# Redesigning a minibinder against a bacterial CULT domain-containing protein

Target, a bacterial CULT domain-containing protein: MIPRFAECGFSPLRPLIFREMDGDFRGGGSTRLTSDEEIDTGNGNNWFYCRFCRARITSFSRMIEVNGSHCHVFANPHGKVFEIGCFSAAPGCVHHGTPTRECTWFTGCSWRFSLCAVCSAHLGWHYQSDLAGSFWGLVLANLVNS

Starting minibinder: MSIKEIAEEAVEPLKEYLDDGKSYSYRIEDDEGMSARITLYNDEEEVEFEVFLGPGPPHIFREKR

The predicted pose of the binder on its target:
Amino acid sequence: MIPRFAECGFSPLRPLIFREMDGDFRGGGSTRLTSDEEIDTGNGNNWFYCRFCRARITSFSRMIEVNGSHCHVFANPHGKVFEIGCFSAAPGCVHHGTPTRECTWFTGCSWRFSLCAVCSAHLGWHYQSDLAGSFWGLVLANLVNS
Amino acid sequence: MSIKEIAEEAVEPLKEYLDDGKSYSYRIEDDEGMSARITLYNDEEEVEFEVFLGPGPPHIFREKR
Repeated sequence: MIPRFAECGFSPLRPLIFREMDGDFRGGGSTRLTSDEEIDTGNGNNWFYCRFCRARITSFSRMIEVNGSHCHVFANPHGKVFEIGCFSAAPGCVHHGTPTRECTWFTGCSWRFSLCAVCSAHLGWHYQSDLAGSFWGLVLANLVNS
Repeated sequence: MSIKEIAEEAVEPLKEYLDDGKSYSYRIEDDEGMSARITLYNDEEEVEFEVFLGPGPPHIFREKR
């Protein structure tokens, strides 16, 4: 018996609206500031790292909003809950598998697995829309900021 | 359900995928997160699979080596 898949709610295609986060975080640690001088937070830490091997995965400057939010909380048919941050790029990831629309959490997007390029840990998914481009949905619990 | 419990549900289908009529033991190793490794083995061979969680059913990939 193969693992059971549940009938997922498949919505009609809708364009996704991708929006980069403006002005950076003020309360979230290191931020990109437009001012050039001494606005270094002192730690220089603008990266998210793989929890498992500490490779650089993505950065604060790559955080975006998808459907009006950076952070999304989803569950799969087995009741596993994922807190996902959306990023415009994830240079520390490699793709795994082929794209599919099956049970997609982001209407109109196909997805495939994204793994840490160094240790192959499963970090999230890459989403591709025919209309709005692509983004990475990374499980925030698998990223560390220091 | 934990990733380990989800992987255990895949064991019998995977045994049937390999060879009808052979008997396999199994072990499961997980990363405390979103993936697991299933090893099916007997006295003659050992076959490994990776299980990844996603929005729908888990996806299972056979290890190339």

All structures and binding outcomes here were computed, and none was measured.

## Trial 1: Phe52 to Leu, Gly56 to Ser

The binder's strand residue Phe52 lay against target His96, Phe113, Leu115 and His122, while loop residue Gly56 grazed target Asn76, Pro77 and Cys103. Following these substitutions, the binder was predicted to bind much more weakly, and no reliable pose emerged. The loop may have needed glycine's backbone freedom, but the two effects could not be separated.

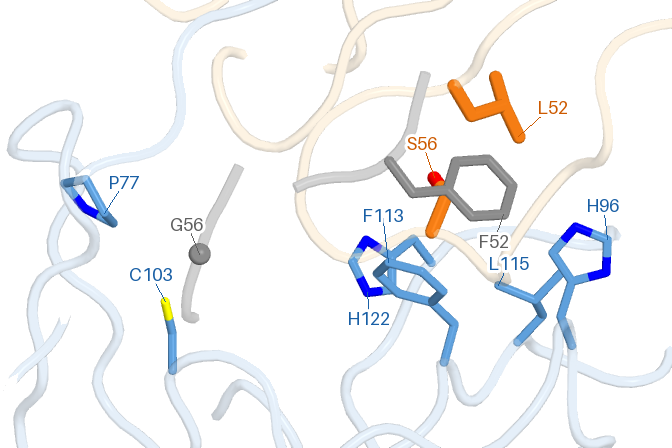
Phe52 to Leu and Gly56 to Ser, overlaid on the parent pose near target Pro77, His96 and Phe113, with old side chains gray, new ones orange and target residues blue. These views use one predicted model apiece and draw its polar contacts as dashes; the description keeps to bonds found in a majority of the models.

## Trial 2: Glu9 to Leu, Pro55 to His

Binder Glu9, in the helix, had no stable contact, whereas Pro55 nestled among target Cys103, Trp105, Trp111 and Trp125. The pair likely disfavored complex formation heavily, leaving the pose uncertain. Proline's compact ring stacks well on tryptophan, and a larger, polar histidine may have fitted poorly.

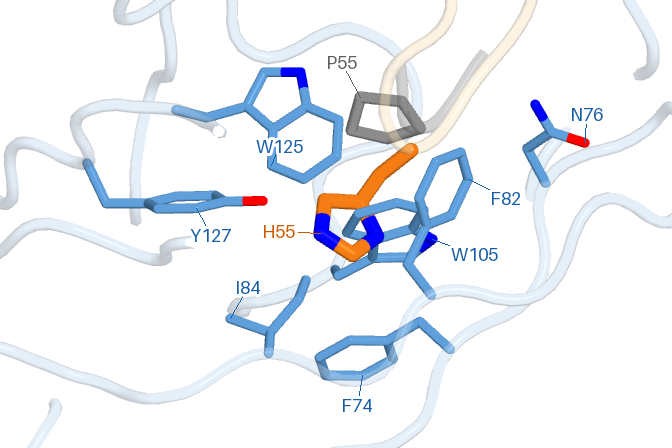
Pro55 to His, overlaid on the parent pose near target Trp105, Trp125 and Tyr127.

## Trial 3: Glu12 to Met, Phe52 to Ile, Leu53 to Ile

Binder Glu12 made no lasting contact, Phe52 covered the target's Phe113 patch, and Leu53 rested on target Lys80 and Phe82. Predicted affinity fell sharply relative to the parent sequence, and the binder could not be placed reliably. Isoleucine branches next to the backbone, which might have crowded either site.

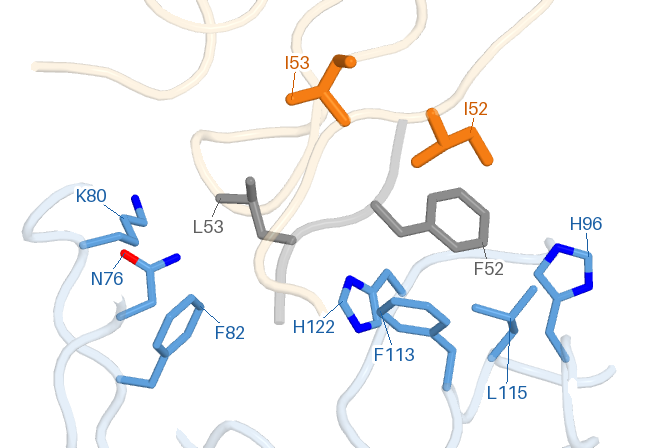
Phe52 to Ile and Leu53 to Ile, overlaid on the parent pose near target Lys80, Phe82 and Phe113.

## Trial 4: Pro58 to Ala, Glu63 to Val

Binder Pro58 leaned on target His78, and Glu63 had no regular partner. Under these substitutions the modelled interface became stronger, and this variant became the parent sequence. Ala58 kept the packing and added a backbone hydrogen bond to His78, while Val63 brushed target Met21. Removing proline frees a backbone NH and loosens the loop, which may have helped, although neither substitution was tried alone.

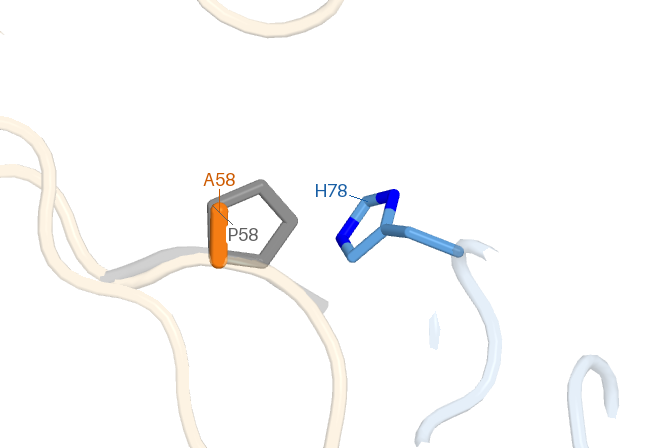
Pro58 to Ala beside target His78, with the old binder overlaid on the new pose.

## Trial 5: Ser35 to His, Arg62 to Trp

Binder Ser35 skimmed target His122, and Arg62 lay against target Phe18. Afterward, the binder was expected to bind about as strongly as before, so the parent sequence stayed. His35 packed against His122, and Trp62 met target Arg19 and formed a backbone hydrogen bond with Phe18. Binder Met34 and Pro55 both lost contact with target Trp125, perhaps offsetting the gains.

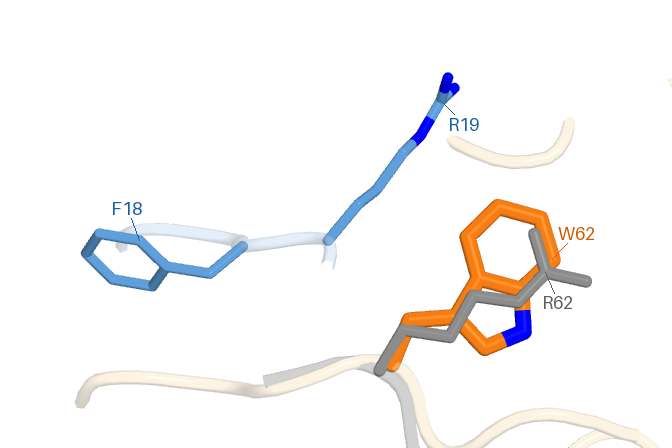
Arg62 to Trp beside target Phe18 and Arg19.

## Trial 6: Tyr17 to Glu, Phe61 to Arg

Binder Tyr17 touched target Leu16 and Phe18, while Phe61 spanned target Arg19, His96, Gly97 and Phe113. These substitutions likely disfavored complex formation and were dropped. Glu17 found no steady partner, and Arg61 held only His96, now with a hydrogen bond. That bond probably could not repay the loss of aromatic packing at both positions.

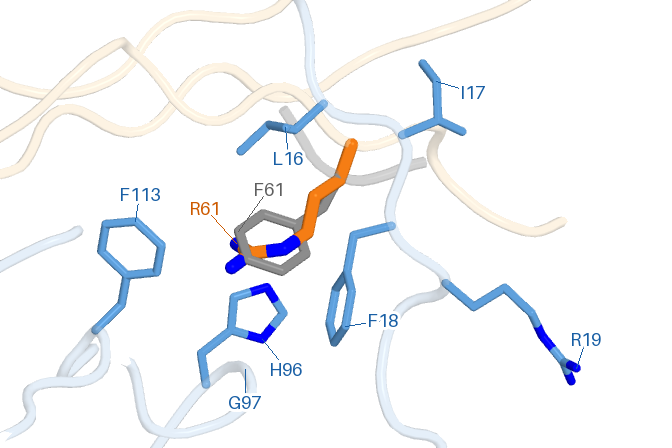
Phe61 to Arg near target Arg19, His96 and Phe113.

## Trial 7: Pro55 to Gln, His59 to Asn

Binder Pro55 occupied the target's tryptophan pocket, and His59 contacted target Ile17, Trp111 and Phe113. Computed affinity decreased against the parent sequence. Gln55 hydrogen-bonded to target Tyr127 and the Trp105 backbone but left Cys103 and Trp125. Asn59 kept Phe113 and hydrogen-bonded to target Arg19, while binder Leu53 lost its backbone bond to Trp125. The new polar contacts seemed a poor trade for the original fit.

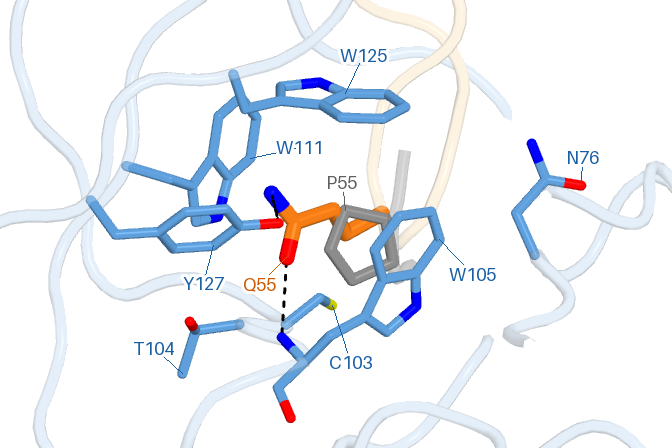
Pro55 to Gln among target Trp105, Trp111, Trp125 and Tyr127.

## Trial 8: Met1 to Phe, Pro55 to Lys, Phe61 to Met

Binder Met1 shared a backbone hydrogen bond with target His78, Pro55 sat among the tryptophans, and Phe61 lay on target His96 and Phe113. The predicted interface became far weaker, with no dependable pose. Burying lysine's charge may have been costly, as may losing the ring at position 61.

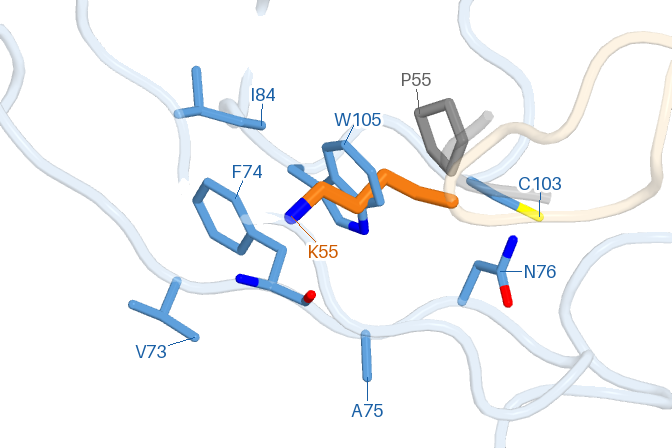
Pro55 to Lys, overlaid on the parent pose near target Phe74, Asn76 and Trp105.

## Trial 9: Tyr17 to Leu, Leu53 to Val, Pro55 to Ala

Binder Tyr17 met target Leu16 and Phe18, Leu53 touched target Lys80, Phe82 and Trp125, and Pro55 filled the pocket. Following these substitutions, the binder was predicted to bind much more weakly, and its placement was unresolved. All the replacements were nonpolar but smaller, suggesting that hydrophobicity without the matching shape was insufficient.

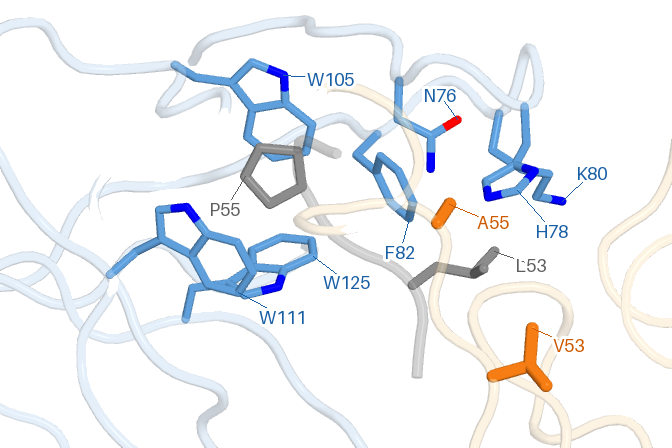
Pro55 to Ala and Leu53 to Val, overlaid on the parent pose near target Phe82, Trp105 and Trp125.

## Trial 10: Pro55 to Gln, Phe61 to Glu

Binder Pro55 faced the target's tryptophans, and Phe61 its His96 and Phe113. The combination likely disfavored complex formation severely, yielding no trustworthy pose. Gln55 had done less badly in trial 7, hinting that a carboxylate at position 61 added a penalty.

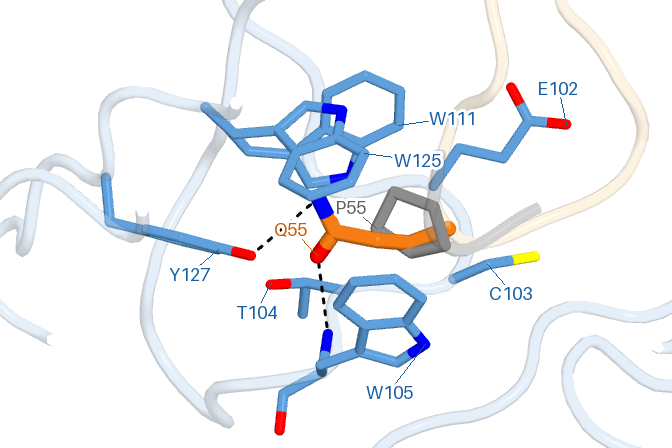
Pro55 to Gln near target Trp105, Trp111 and Trp125.

## Trial 11: Ser35 to Asn, Gly56 to Ile, Phe61 to Tyr

Binder Ser35 lightly touched target His122, Gly56 passed target Asn76, Pro77, His78 and Cys103, and Phe61 covered the His96 patch. Expected affinity dropped far below that of the parent sequence, without a convincing pose. As in trial 1, a side chain at position 56 may have strained the loop, though the other substitutions could have contributed.

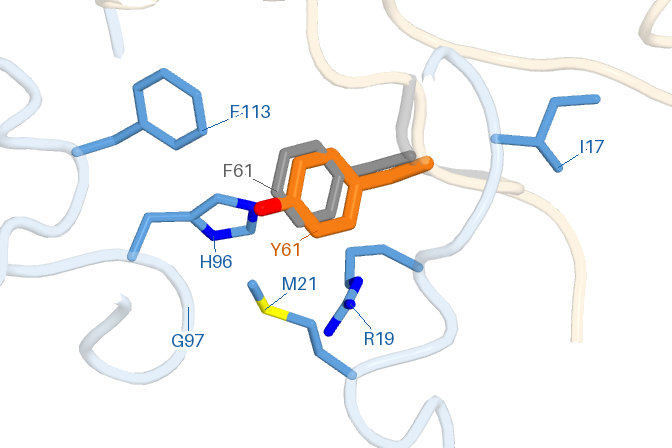
Phe61 to Tyr near target Arg19, His96 and Phe113.

## Trial 12: Pro13 to Tyr, Gly33 to Leu

Binder Pro13, in the helix, grazed target Leu13, and loop residue Gly33 grazed target Lys80. The modelled interface became stronger, and both substitutions were carried forward. Leu33 formed a backbone hydrogen bond to Lys80, while Tyr13 made no steady contact in this model. The new bond or a more regular helix might explain the gain, which came despite some packing lost elsewhere.

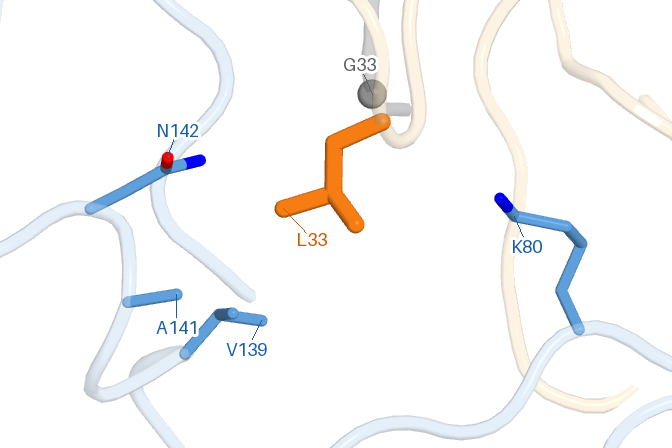
Gly33 to Leu near target Lys80, Val139 and Asn142.

## Trial 13: Glu50 to Met, Phe52 to Leu, His59 to Arg

Binder Glu50 brushed target His96, Phe52 covered the Phe113 patch, and His59 lay against target Trp111 and Phe113. With these substitutions, the binder was predicted to bind more strongly, giving a new parent sequence. Met50 had no stable contact, and Leu52 retained only Phe113 and His122. Arg59 kept Phe113 and formed a salt bridge with target Glu102, a plausible benefit despite the like charge of target Arg19 nearby. Leucine's acceptance here cast more suspicion on Ser56 in trial 1.

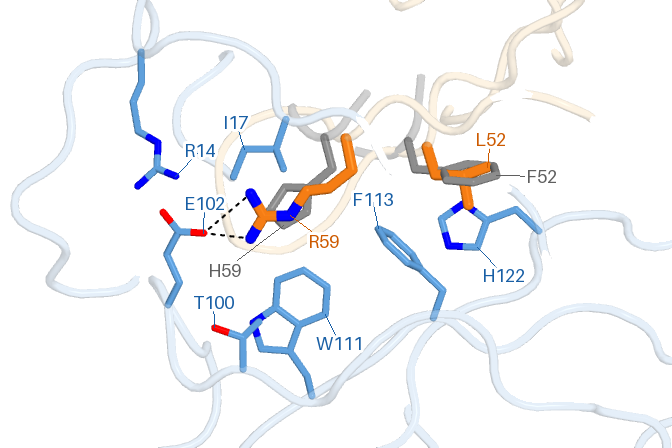
His59 to Arg and Phe52 to Leu near target Glu102, Phe113 and His122.

## Trial 14: Ile6 to Leu, Met34 to Ala

Binder Ile6 rested on target His78, while Met34 reached target Phe82, His122, Leu123 and Val139. The pair likely disfavored complex formation and was not kept. Leu6 preserved its contact, but Ala34 held only His122, and binder Leu33 lost its bond to target Lys80. Alanine was probably too short for this hydrophobic patch.

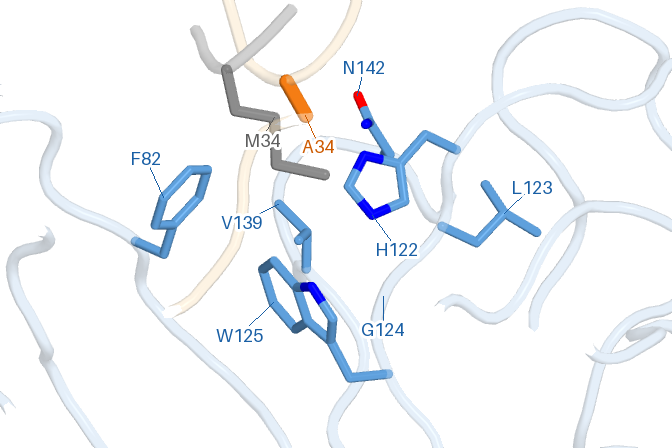
Met34 to Ala near target Phe82, His122, Leu123 and Val139.

## Trial 15: Met34 to Leu, Leu52 to Gln, Leu53 to Ile

Binder Met34 lay in that same patch, Leu52 touched target Phe113 and His122, and Leu53 packed against target Lys80 and Phe82, its backbone bonded to Trp125. Computed affinity decreased steeply from the parent sequence. Leu34 exchanged target Leu123 for Trp125, Gln52 lost His122, and Ile53 lost the backbone bond. Binder Leu33 also released Lys80. Polarity at position 52 and branching at 53 may both have hurt.

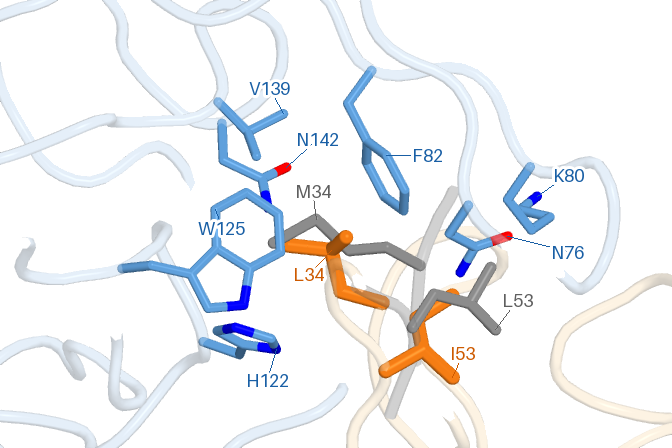
Met34 to Leu and Leu53 to Ile near target Lys80, Phe82 and Trp125.

## Trial 16: Ala58 to Val, Arg65 to Tyr

Binder Ala58 packed against and hydrogen-bonded to target His78, while Arg65 had no lasting contact. The predicted interface became neither clearly stronger nor weaker, so the parent sequence remained. Val58 packed on target Phe18 and made backbone bonds with Ile17 and Arg19, and Tyr65 reached target Gly27 and Gly28. Binder positions 1, 6 and 58 all left His78, apparently trading one foothold for another.

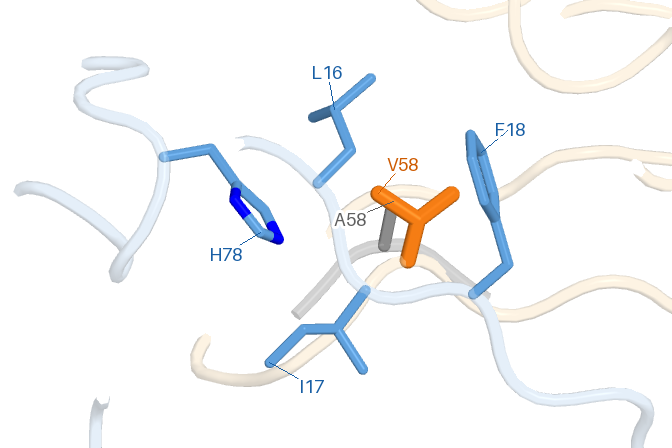
Ala58 to Val near target Ile17, Phe18 and His78.

## What this target wants from a binder

The best design came from trial 13 and combined the substitutions of trials 4, 12 and 13. It was predicted to bind far better than the start, with a confidently modelled interface.

Final sequence: MSIKEIAEEAVEYLKEYLDDGKSYSYRIEDDELMSARITLYNDEEEVEFMVLLGPGPARIFRVKR

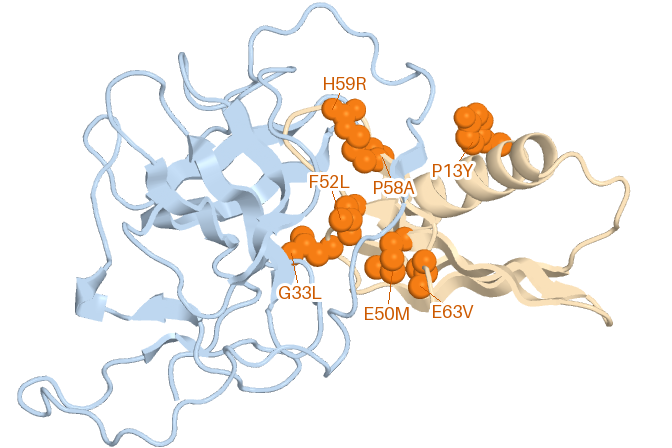
The final complex, with the target pale blue, the binder pale orange and side chains that differed from the start as orange spheres.

Because substitutions came in groups, each preference is an inference. The predictions favored keeping the binder's central loop: Leu53 against target Lys80 and Phe82, Gly54 bonded to Asn76, Pro55 among Trp105, Trp111 and Trp125, and glycine at 56. Around it, they favored a long nonpolar Met34 on target Phe82, Leu123 and Val139, leucine or phenylalanine at 52 on Phe113 and His122, and Phe61 on His96 and Phe113.

At the edges, the favored designs placed binder Arg59 beside target Glu102 and made backbone hydrogen bonds from Leu33 to target Lys80 and from Ala58 to target His78.

The predictions argued against replacing binder Pro55, Gly56 or Phe61, putting isoleucine or valine at 53, shortening Met34, or making position 52 polar. Extra hydrogen bonds did not appear to compensate when core packing was lost.